Side-chain replacements in a nanobody against a Caloramator sensory transduction regulator

The target, a sensory transduction regulator from Caloramator or one domain of it: MEIDAKALVLMKRENGVLQEELGSYEIEEGLNLVYKAYVEDGKVYLFLTTKDDVTDEEFTQIYDMYDIEKYSQMGYKVEEIDDEYNPMWCVELDFVDDHEEMQERLNDVILFHNDEMNRIYEEIR

The starting binder, a nanobody: EVQLVESGGGVVQPGGSLRLSCVASRIDVKYYIMAWYRQTPGNQRDWLATILTNGRTIYADSVKGRFTVSRDNAKNTVYLQMNSLRPEDTALYYCRDLNRGYWGQGTLVTVSS

Structure prediction before any mutation:
């Protein structure tokens, strides 16, 4: 009965301020890797990170092993985020009003990130 | 472990068509992002096409309009329909589970008059 325990809420952001909820989406796996997400100017900005704190050595290894090229092959833009304690990426998606389509796109990205992190962790830990 | 087995390669004349198949085992292709790549000797593997879990498709400019990726979930198979083939399409063709990084063994396509 804990349906909302696996939900990602997208809030509209305008001039740096969160405004209203645009939607709540069920995420099948990897929600714990989402740092934050918001919608600005019709784009979803989805911030993805590690499941736990990493060492300085792991920090470098994770960025080196993370295959960001795959995002363009999925049709998305990605940016590495500097000046964070742990590795972090921002993936940019179009916001779409169709709830099921938006949910599917979010799940595709989050599952991909989860799988990538699992692959990397199995290698370095 | 996950196995991806490509088939359908062969020799074809320029302007011809081929349909490649990628049969998966130990994964269910409907839950993963699947892609096709190709490789010529001495070069890196080039991405060609991706099919997302919701059925959306994305193509490299070099093959857009000529190649079509599709999926049959009941057969656990991903297809690459290749039309209007050119000599420069000669390569070893691979399917890939983009999420987990698994590769097939490849199937050879030769476009030659």

The site is mostly helical. The nanobody's framework and CDR2 meet the target around Gln73 and Met74, CDR2 also reaches target Glu101 to Asp108, and CDR3 lies by target Lys70 and Asp115. Numbering is sequential along each chain, with no antibody scheme. All structures and outcomes here are computed, not measured. Each mutant is built on the current lead and compared with it, beginning with the starting nanobody.

1. Binder Asn99, in CDR3, hydrogen-bonds to target Asp115 and rests against it. Does Asn99→Leu strengthen the binder's hold? No, predicted binding gets much weaker, and the lead stays. The mutant has no reliable modelled placement. Leucine is about the size of asparagine but cannot donate a side-chain hydrogen bond, so it probably leaves the carboxylate facing an unhelpful greasy group.

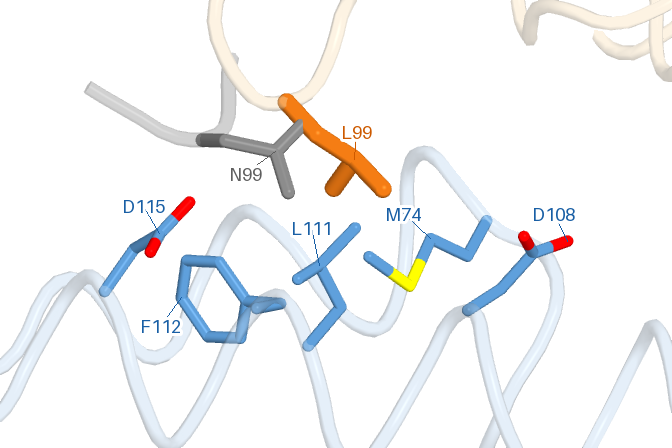
Asn99→Leu near target Phe112 and Asp115, with the old side chain gray, the new one orange and target residues blue. Here and below, any dashes link polar atoms that lie close in one sampled model; the text counts only contacts that most of the models share.

2. Binder Gly101, also in CDR3, only grazes target Lys70. Should Gly101→Thr be a priority for making? No, predicted binding falls sharply, and the replacement is dropped. No dependable pose emerges, so contacts cannot explain the loss. A side chain branched next to the backbone may sit badly in this loop, and it offers the lysine no opposite charge.

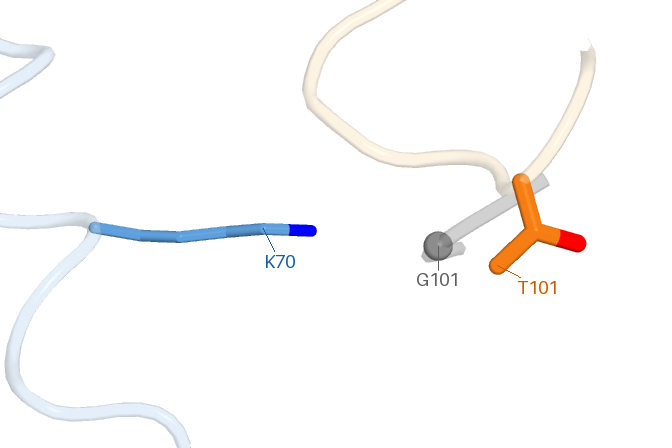
Gly101→Thr beside target Lys70.

3. Binder Thr50, in CDR2, hydrogen-bonds to the backbone of target Gln73. Would the binder do better or worse after Thr50→Ile? Much worse, by prediction, so threonine stays. The mutant's position on the target is uncertain. Isoleucine keeps the branched shape but lacks the hydroxyl, which suggests that the hydrogen bond matters.

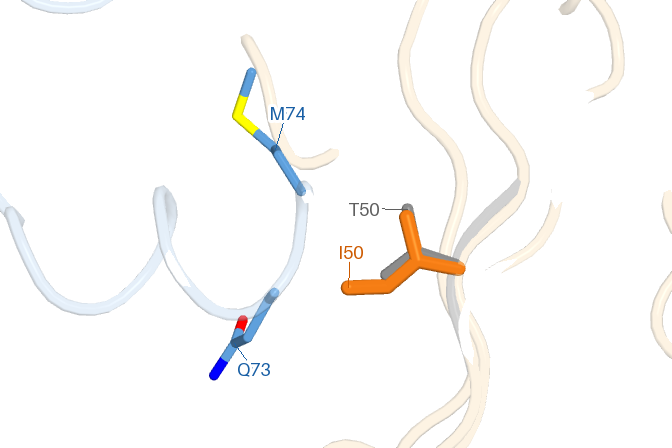
Thr50→Ile, laid onto the earlier design's pose, with target Gln73 and Met74.

4. In CDR2, Asn54 hydrogen-bonds to target Glu101 and touches Glu104, while Ile58 leans on target Met74. Do Asn54→Phe and Ile58→Asn together raise, lower or preserve binding? They raise predicted binding, and this mutant becomes the current lead. Phe54 lies against target Glu104 and Asp108. Asn58 keeps the Met74 contact and hydrogen-bonds to the backbone of target Ser72 and Gln73. Binder Leu52 also gains contact with target Tyr76. The backbone bonds are a plausible benefit, but this mutant cannot separate the two replacements.

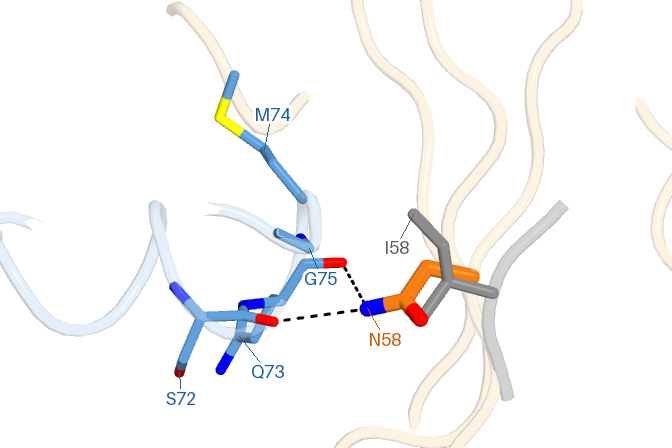
Ile58→Asn beside target Ser72, Gln73, Met74 and Gly75.

5. Binder Asn58 now bonds to the target backbone at Ser72 and Gln73 and touches Met74. What does Asn58→Tyr mean for binding? Reduced binding is predicted, and Asn58 is kept. The tyrosine lies against target Met74 and Gly75 but loses the backbone hydrogen bonds. Ring packing apparently does not repay the loss of a well-placed amide.

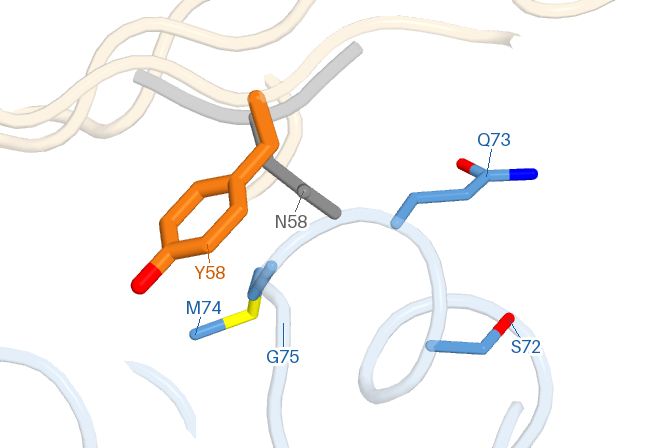
Asn58→Tyr with the target stretch from Ser72 to Gly75.

6. Binder Phe54 rests on target Glu104 and Asp108. In CDR3, Leu98 lies against target Lys70 and bonds to it through a backbone hydrogen bond. Would Phe54→Asn with Leu98→His be a step backward? Yes, predicted binding worsens greatly, and neither is kept. The model finds no trustworthy pose. Asn54 was workable in the starting nanobody, which casts suspicion on the more polar histidine, but neither change is isolated.

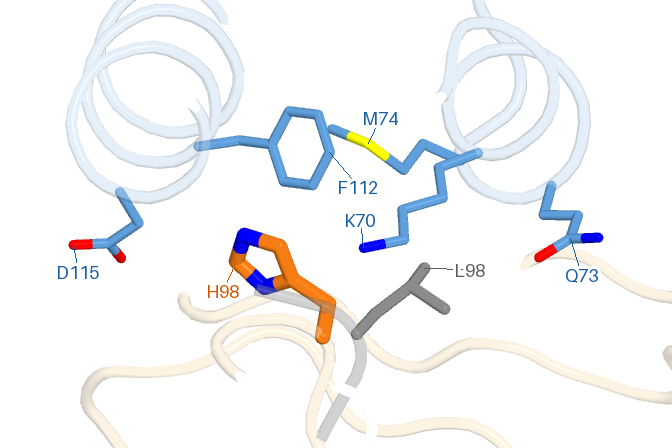
Leu98→His, laid onto the earlier design's pose, near target Lys70, Gln73 and Met74.

7. Binder Arg56, in CDR2, hydrogen-bonds to target Tyr76 and presses against target Arg105, another positive charge. Does Arg56→Tyr strengthen the hold? Yes, predicted binding strengthens, and this is the new lead. Tyr56 itself only brushes target Met74 here, while binder Ile33 and Thr53 gain contact with target Asp108, and Thr50 with Met74. The likely benefit is relief from charge repulsion, which may let the neighbouring residues settle closer.

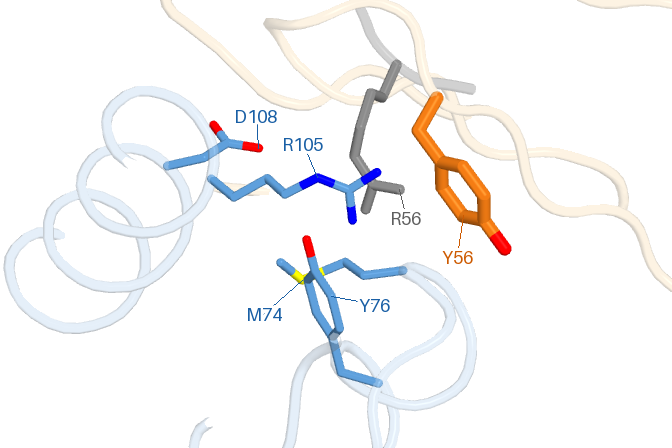
Arg56→Tyr among target Met74, Tyr76, Arg105 and Asp108.

8. Binder Thr53, in CDR2, touches and hydrogen-bonds to target Asp108, while Asn58 holds the target backbone at Ser72 and Gln73. Does Thr53→Arg with Asn58→Ile deserve priority? No, predicted binding drops steeply, and the lead is unchanged. No convincing pose is found. Isoleucine cannot make the amide's hydrogen bonds, and arginine may fit poorly despite the nearby acid. Either or both could be responsible.

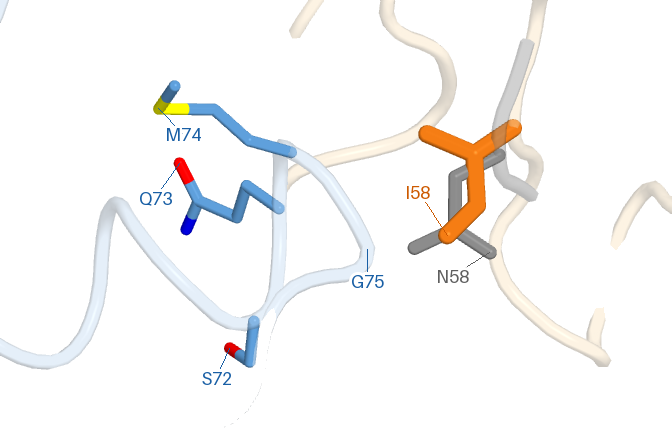
Asn58→Ile next to target Ser72, Gln73, Met74 and Gly75.

9. In the current lead, binder Asn99 touches target Phe112 and Asp115 and hydrogen-bonds to the latter. Would binding be better or worse after Asn99→Gln? Far worse, the prediction says, so asparagine remains. Gln99 still bonds to Asp115 but loses the close packing. Binder Ile33 also loses contact with target Phe112, and Thr50 with Met74. The extra methylene probably spoils the fit, so keeping the hydrogen bond is not enough.

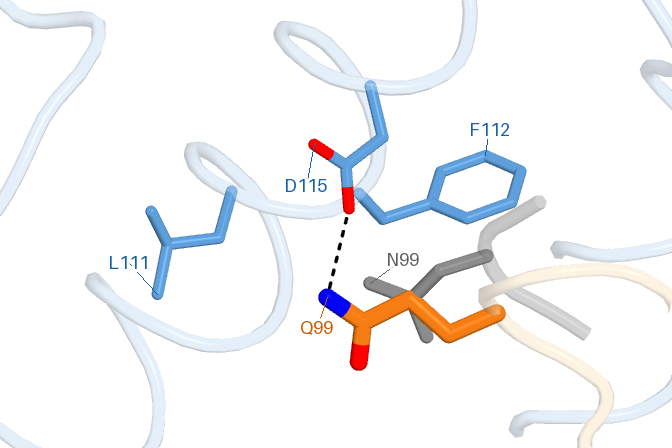
Asn99→Gln with target Leu111, Phe112 and Asp115.

10. Binder Leu52, in CDR2, nestles against target Met74 and Tyr76. Does Leu52→Val raise, lower or preserve binding? It lowers predicted binding considerably and is discarded. The mutant cannot be placed with confidence. Valine is also hydrophobic, but it is shorter and branches earlier, so it may fail to reach this nonpolar patch.

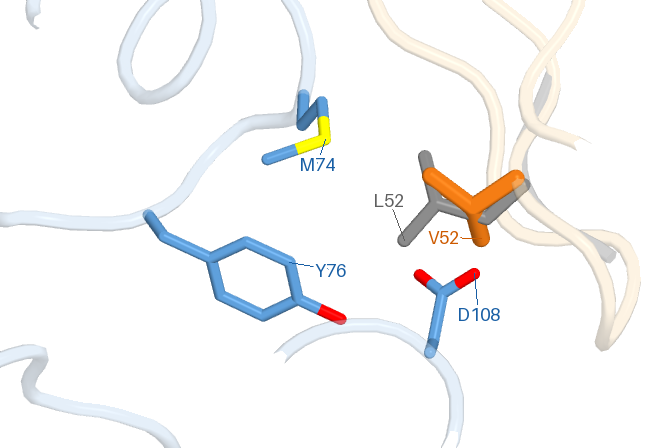
Leu52→Val near target Met74, Tyr76 and Asp108.

11. Binder Leu98 meets target Lys70, and Asn99 meets target Phe112 and Asp115. What follows from Leu98→Asn with Asn99→Thr? Greatly reduced binding is predicted, and the lead stands. The pose is unreliable. Asparagine offers less nonpolar surface to the lysine's hydrocarbon stem, and threonine may be too short to reach Asp115, though their separate effects are unknown.

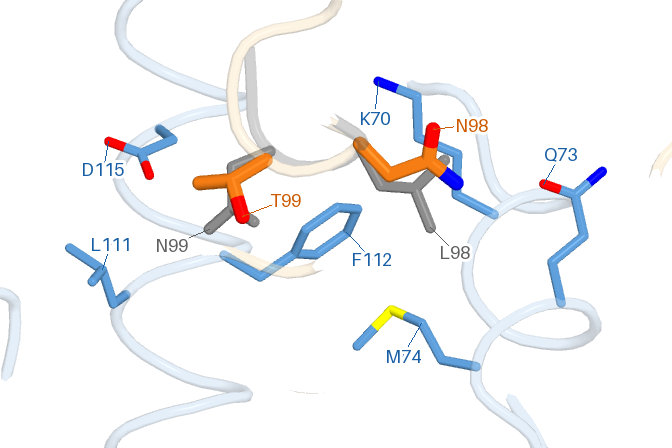
Leu98→Asn and Asn99→Thr, laid onto the earlier design's pose, near target Lys70, Phe112 and Asp115.

12. Binder Ile33, in CDR1, touches target Met74, Asp108 and Phe112, while Asn99 bonds to target Asp115. Would Ile33→Leu with Asn99→Ser set the binder back? Yes, by a wide predicted margin, and both are dropped. The model settles on no credible arrangement. Serine shortens the reach toward Asp115, and leucine reshapes a central hydrophobic contact. Since changes at 99 have already fared badly alone, this says little about Leu33.

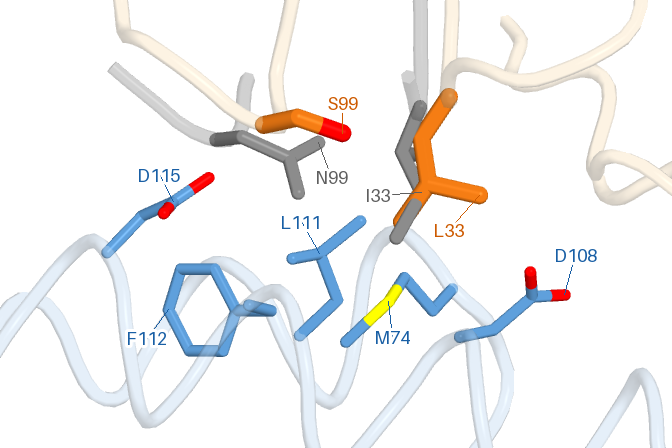
Ile33→Leu and Asn99→Ser with target Met74, Asp108, Phe112 and Asp115.

13. Binder Gly101 has no consistent target contact in the current lead. Does Gly101→Asp strengthen the hold? Yes, stronger binding is predicted, and this mutant takes the lead. Asp101 forms salt bridges with target Lys70 and Arg119, although binder Asn58 loses its packing against target Met74 and Gly75. Given the threonine result, the gain probably comes from the complementary charge rather than from simply filling space.

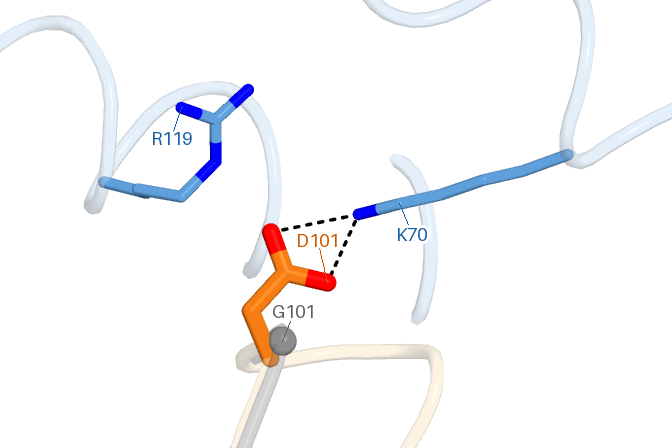
Gly101→Asp with target Lys70 and Arg119.

14. Binder Tyr32, in CDR1, just skims target Asp115. Thr50 bonds to the target's Gln73 backbone and touches Gln73 and Met74. Is Tyr32→Leu with Thr50→Ile worth prioritizing? No, predicted binding falls a long way, and the lead stays. Leu32 finds no lasting contact, and Ile50 keeps the packing without the hydrogen bond. Binder Ile33, Leu98 and Asn99 each lose some packing too. Ile50 also did poorly alone, so the missing hydroxyl is a likely cause, and the part played by Leu32 is unresolved.

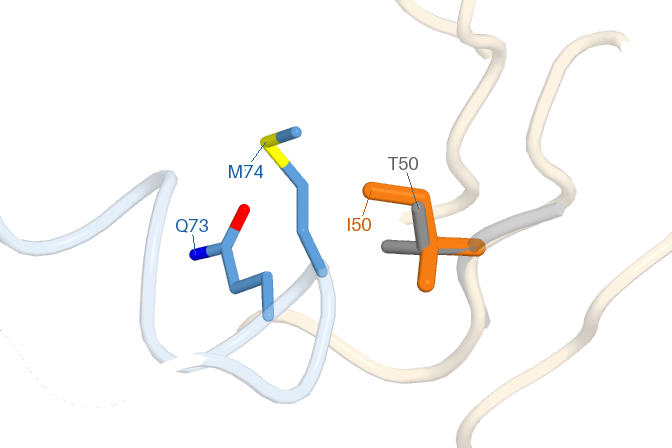
Thr50→Ile against target Gln73 and Met74.

15. Binder Asn58 still hydrogen-bonds to the backbone of target Ser72 and Gln73. Would the binder fare better or worse after Asn58→Phe? Much worse, as computed, and Asn58 remains. Like tyrosine, phenylalanine lies on target Met74 and Gly75 without those bonds. This reinforces the inference that the exposed backbone is better served by a small polar partner than by a ring.

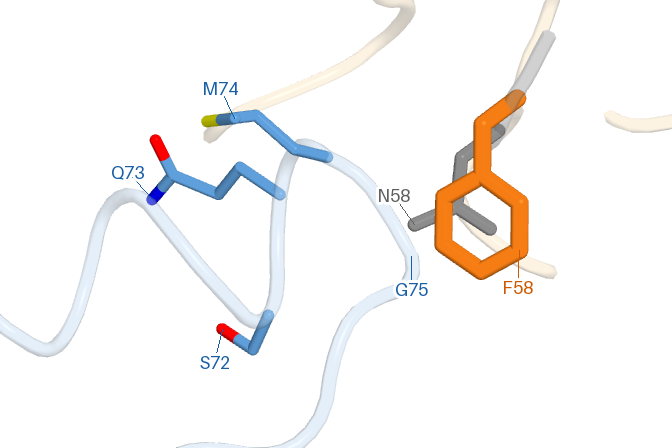
Asn58→Phe alongside target Ser72, Gln73, Met74 and Gly75.

16. Binder Thr53 rests on target Asp108 and hydrogen-bonds to it. Does Thr53→Tyr raise, lower or preserve binding? It raises predicted binding, giving a new lead. Tyr53 spreads across target Asp108, Leu111 and Phe112, and backbone hydrogen bonds link both Tyr53 and Phe54 to Asp108. Binder Leu52 gains contact with Asp108, and Phe54 with target Asn107, while some packing is lost elsewhere. The ring probably helps by covering hydrophobic helix surface beyond threonine's reach.

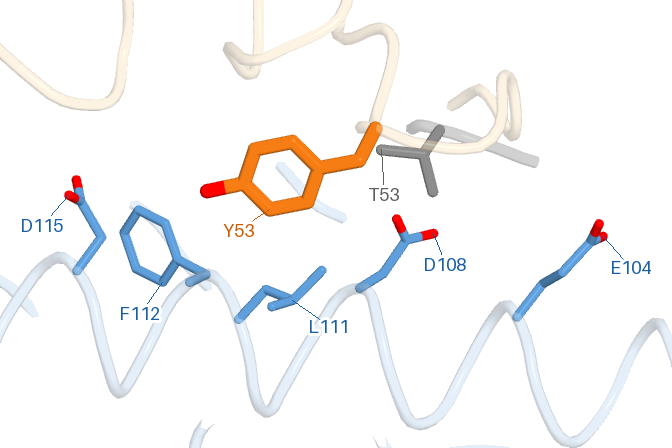
Thr53→Tyr near target Asp108, Leu111 and Phe112.

17. Binder Phe54 lies along target Glu104, Asn107 and Asp108, with a backbone hydrogen bond to Asp108. What does Phe54→Ser mean for binding? Predicted binding is essentially unaltered, and the lead keeps phenylalanine. Ser54 gives up the ring's packing but retains the backbone bond and adds a side-chain bond to Asp108, while Tyr53 loses its own backbone bond. These changes seem to balance, so the ring appears dispensable in this setting.

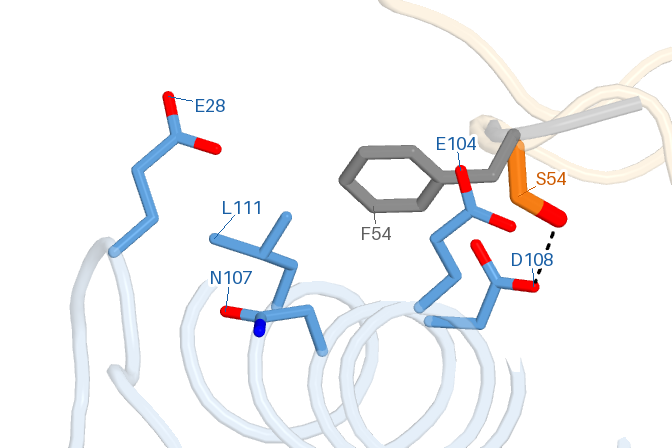
Phe54→Ser with target Glu104, Asn107 and Asp108.

The best design overall is mutant 16, which carries Thr53→Tyr, Asn54→Phe, Arg56→Tyr, Ile58→Asn and Gly101→Asp. It is predicted to bind far better than the starting nanobody, with a confidently modelled interface. Its sequence is: EVQLVESGGGVVQPGGSLRLSCVASRIDVKYYIMAWYRQTPGNQRDWLATILYFGYTNYADSVKGRFTVSRDNAKNTVYLQMNSLRPEDTALYYCRDLNRDYWGQGTLVTVSS

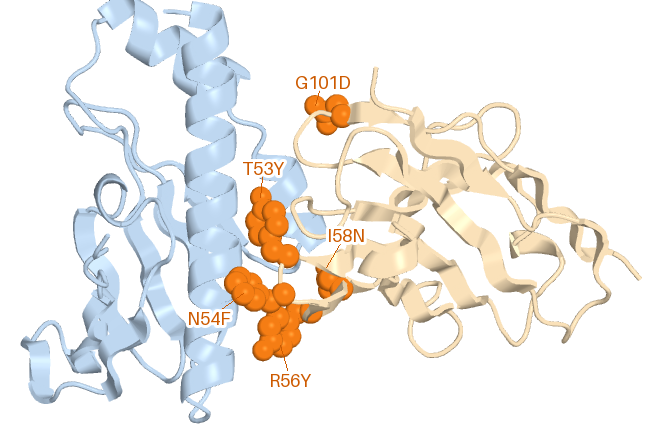
The whole final complex, with the target pale blue, the binder pale orange and the side chains that differ from the start as orange spheres.

Around target Gln73 and Met74, the predictions favor polar groups that meet the backbone, flanked by hydrophobic packing. Binder Thr50 and Asn58 supply the hydrogen bonds, and Leu52 reaches target Met74 and Tyr76. Binder Ile33 bridges target Met74 and Phe112, and framework Tyr37 and Trp47 meet Gln73, though none of these three is tested alone.

Along the target helix from Glu101 to Phe112, they favor an aromatic ring at binder position 53 and an uncharged residue at 56. In the final model, Tyr56 lies against target Glu101, Glu104 and Arg105 and hydrogen-bonds to Glu104. Position 54 accepts phenylalanine or serine, both with a backbone bond to target Asp108.

In CDR3, they favor asparagine at 99 for target Asp115, which also pairs with binder Arg100. Target Lys70 is met by binder Leu98 and by an acid at 101, whose salt bridge to it persists in the final model while the one to Arg119 does not.

The predictions argue against removing the hydroxyl at 50, shortening Leu52, placing a positive charge beside target Arg105, putting a ring at 58, making 99 longer or nonpolar, and using threonine at 101.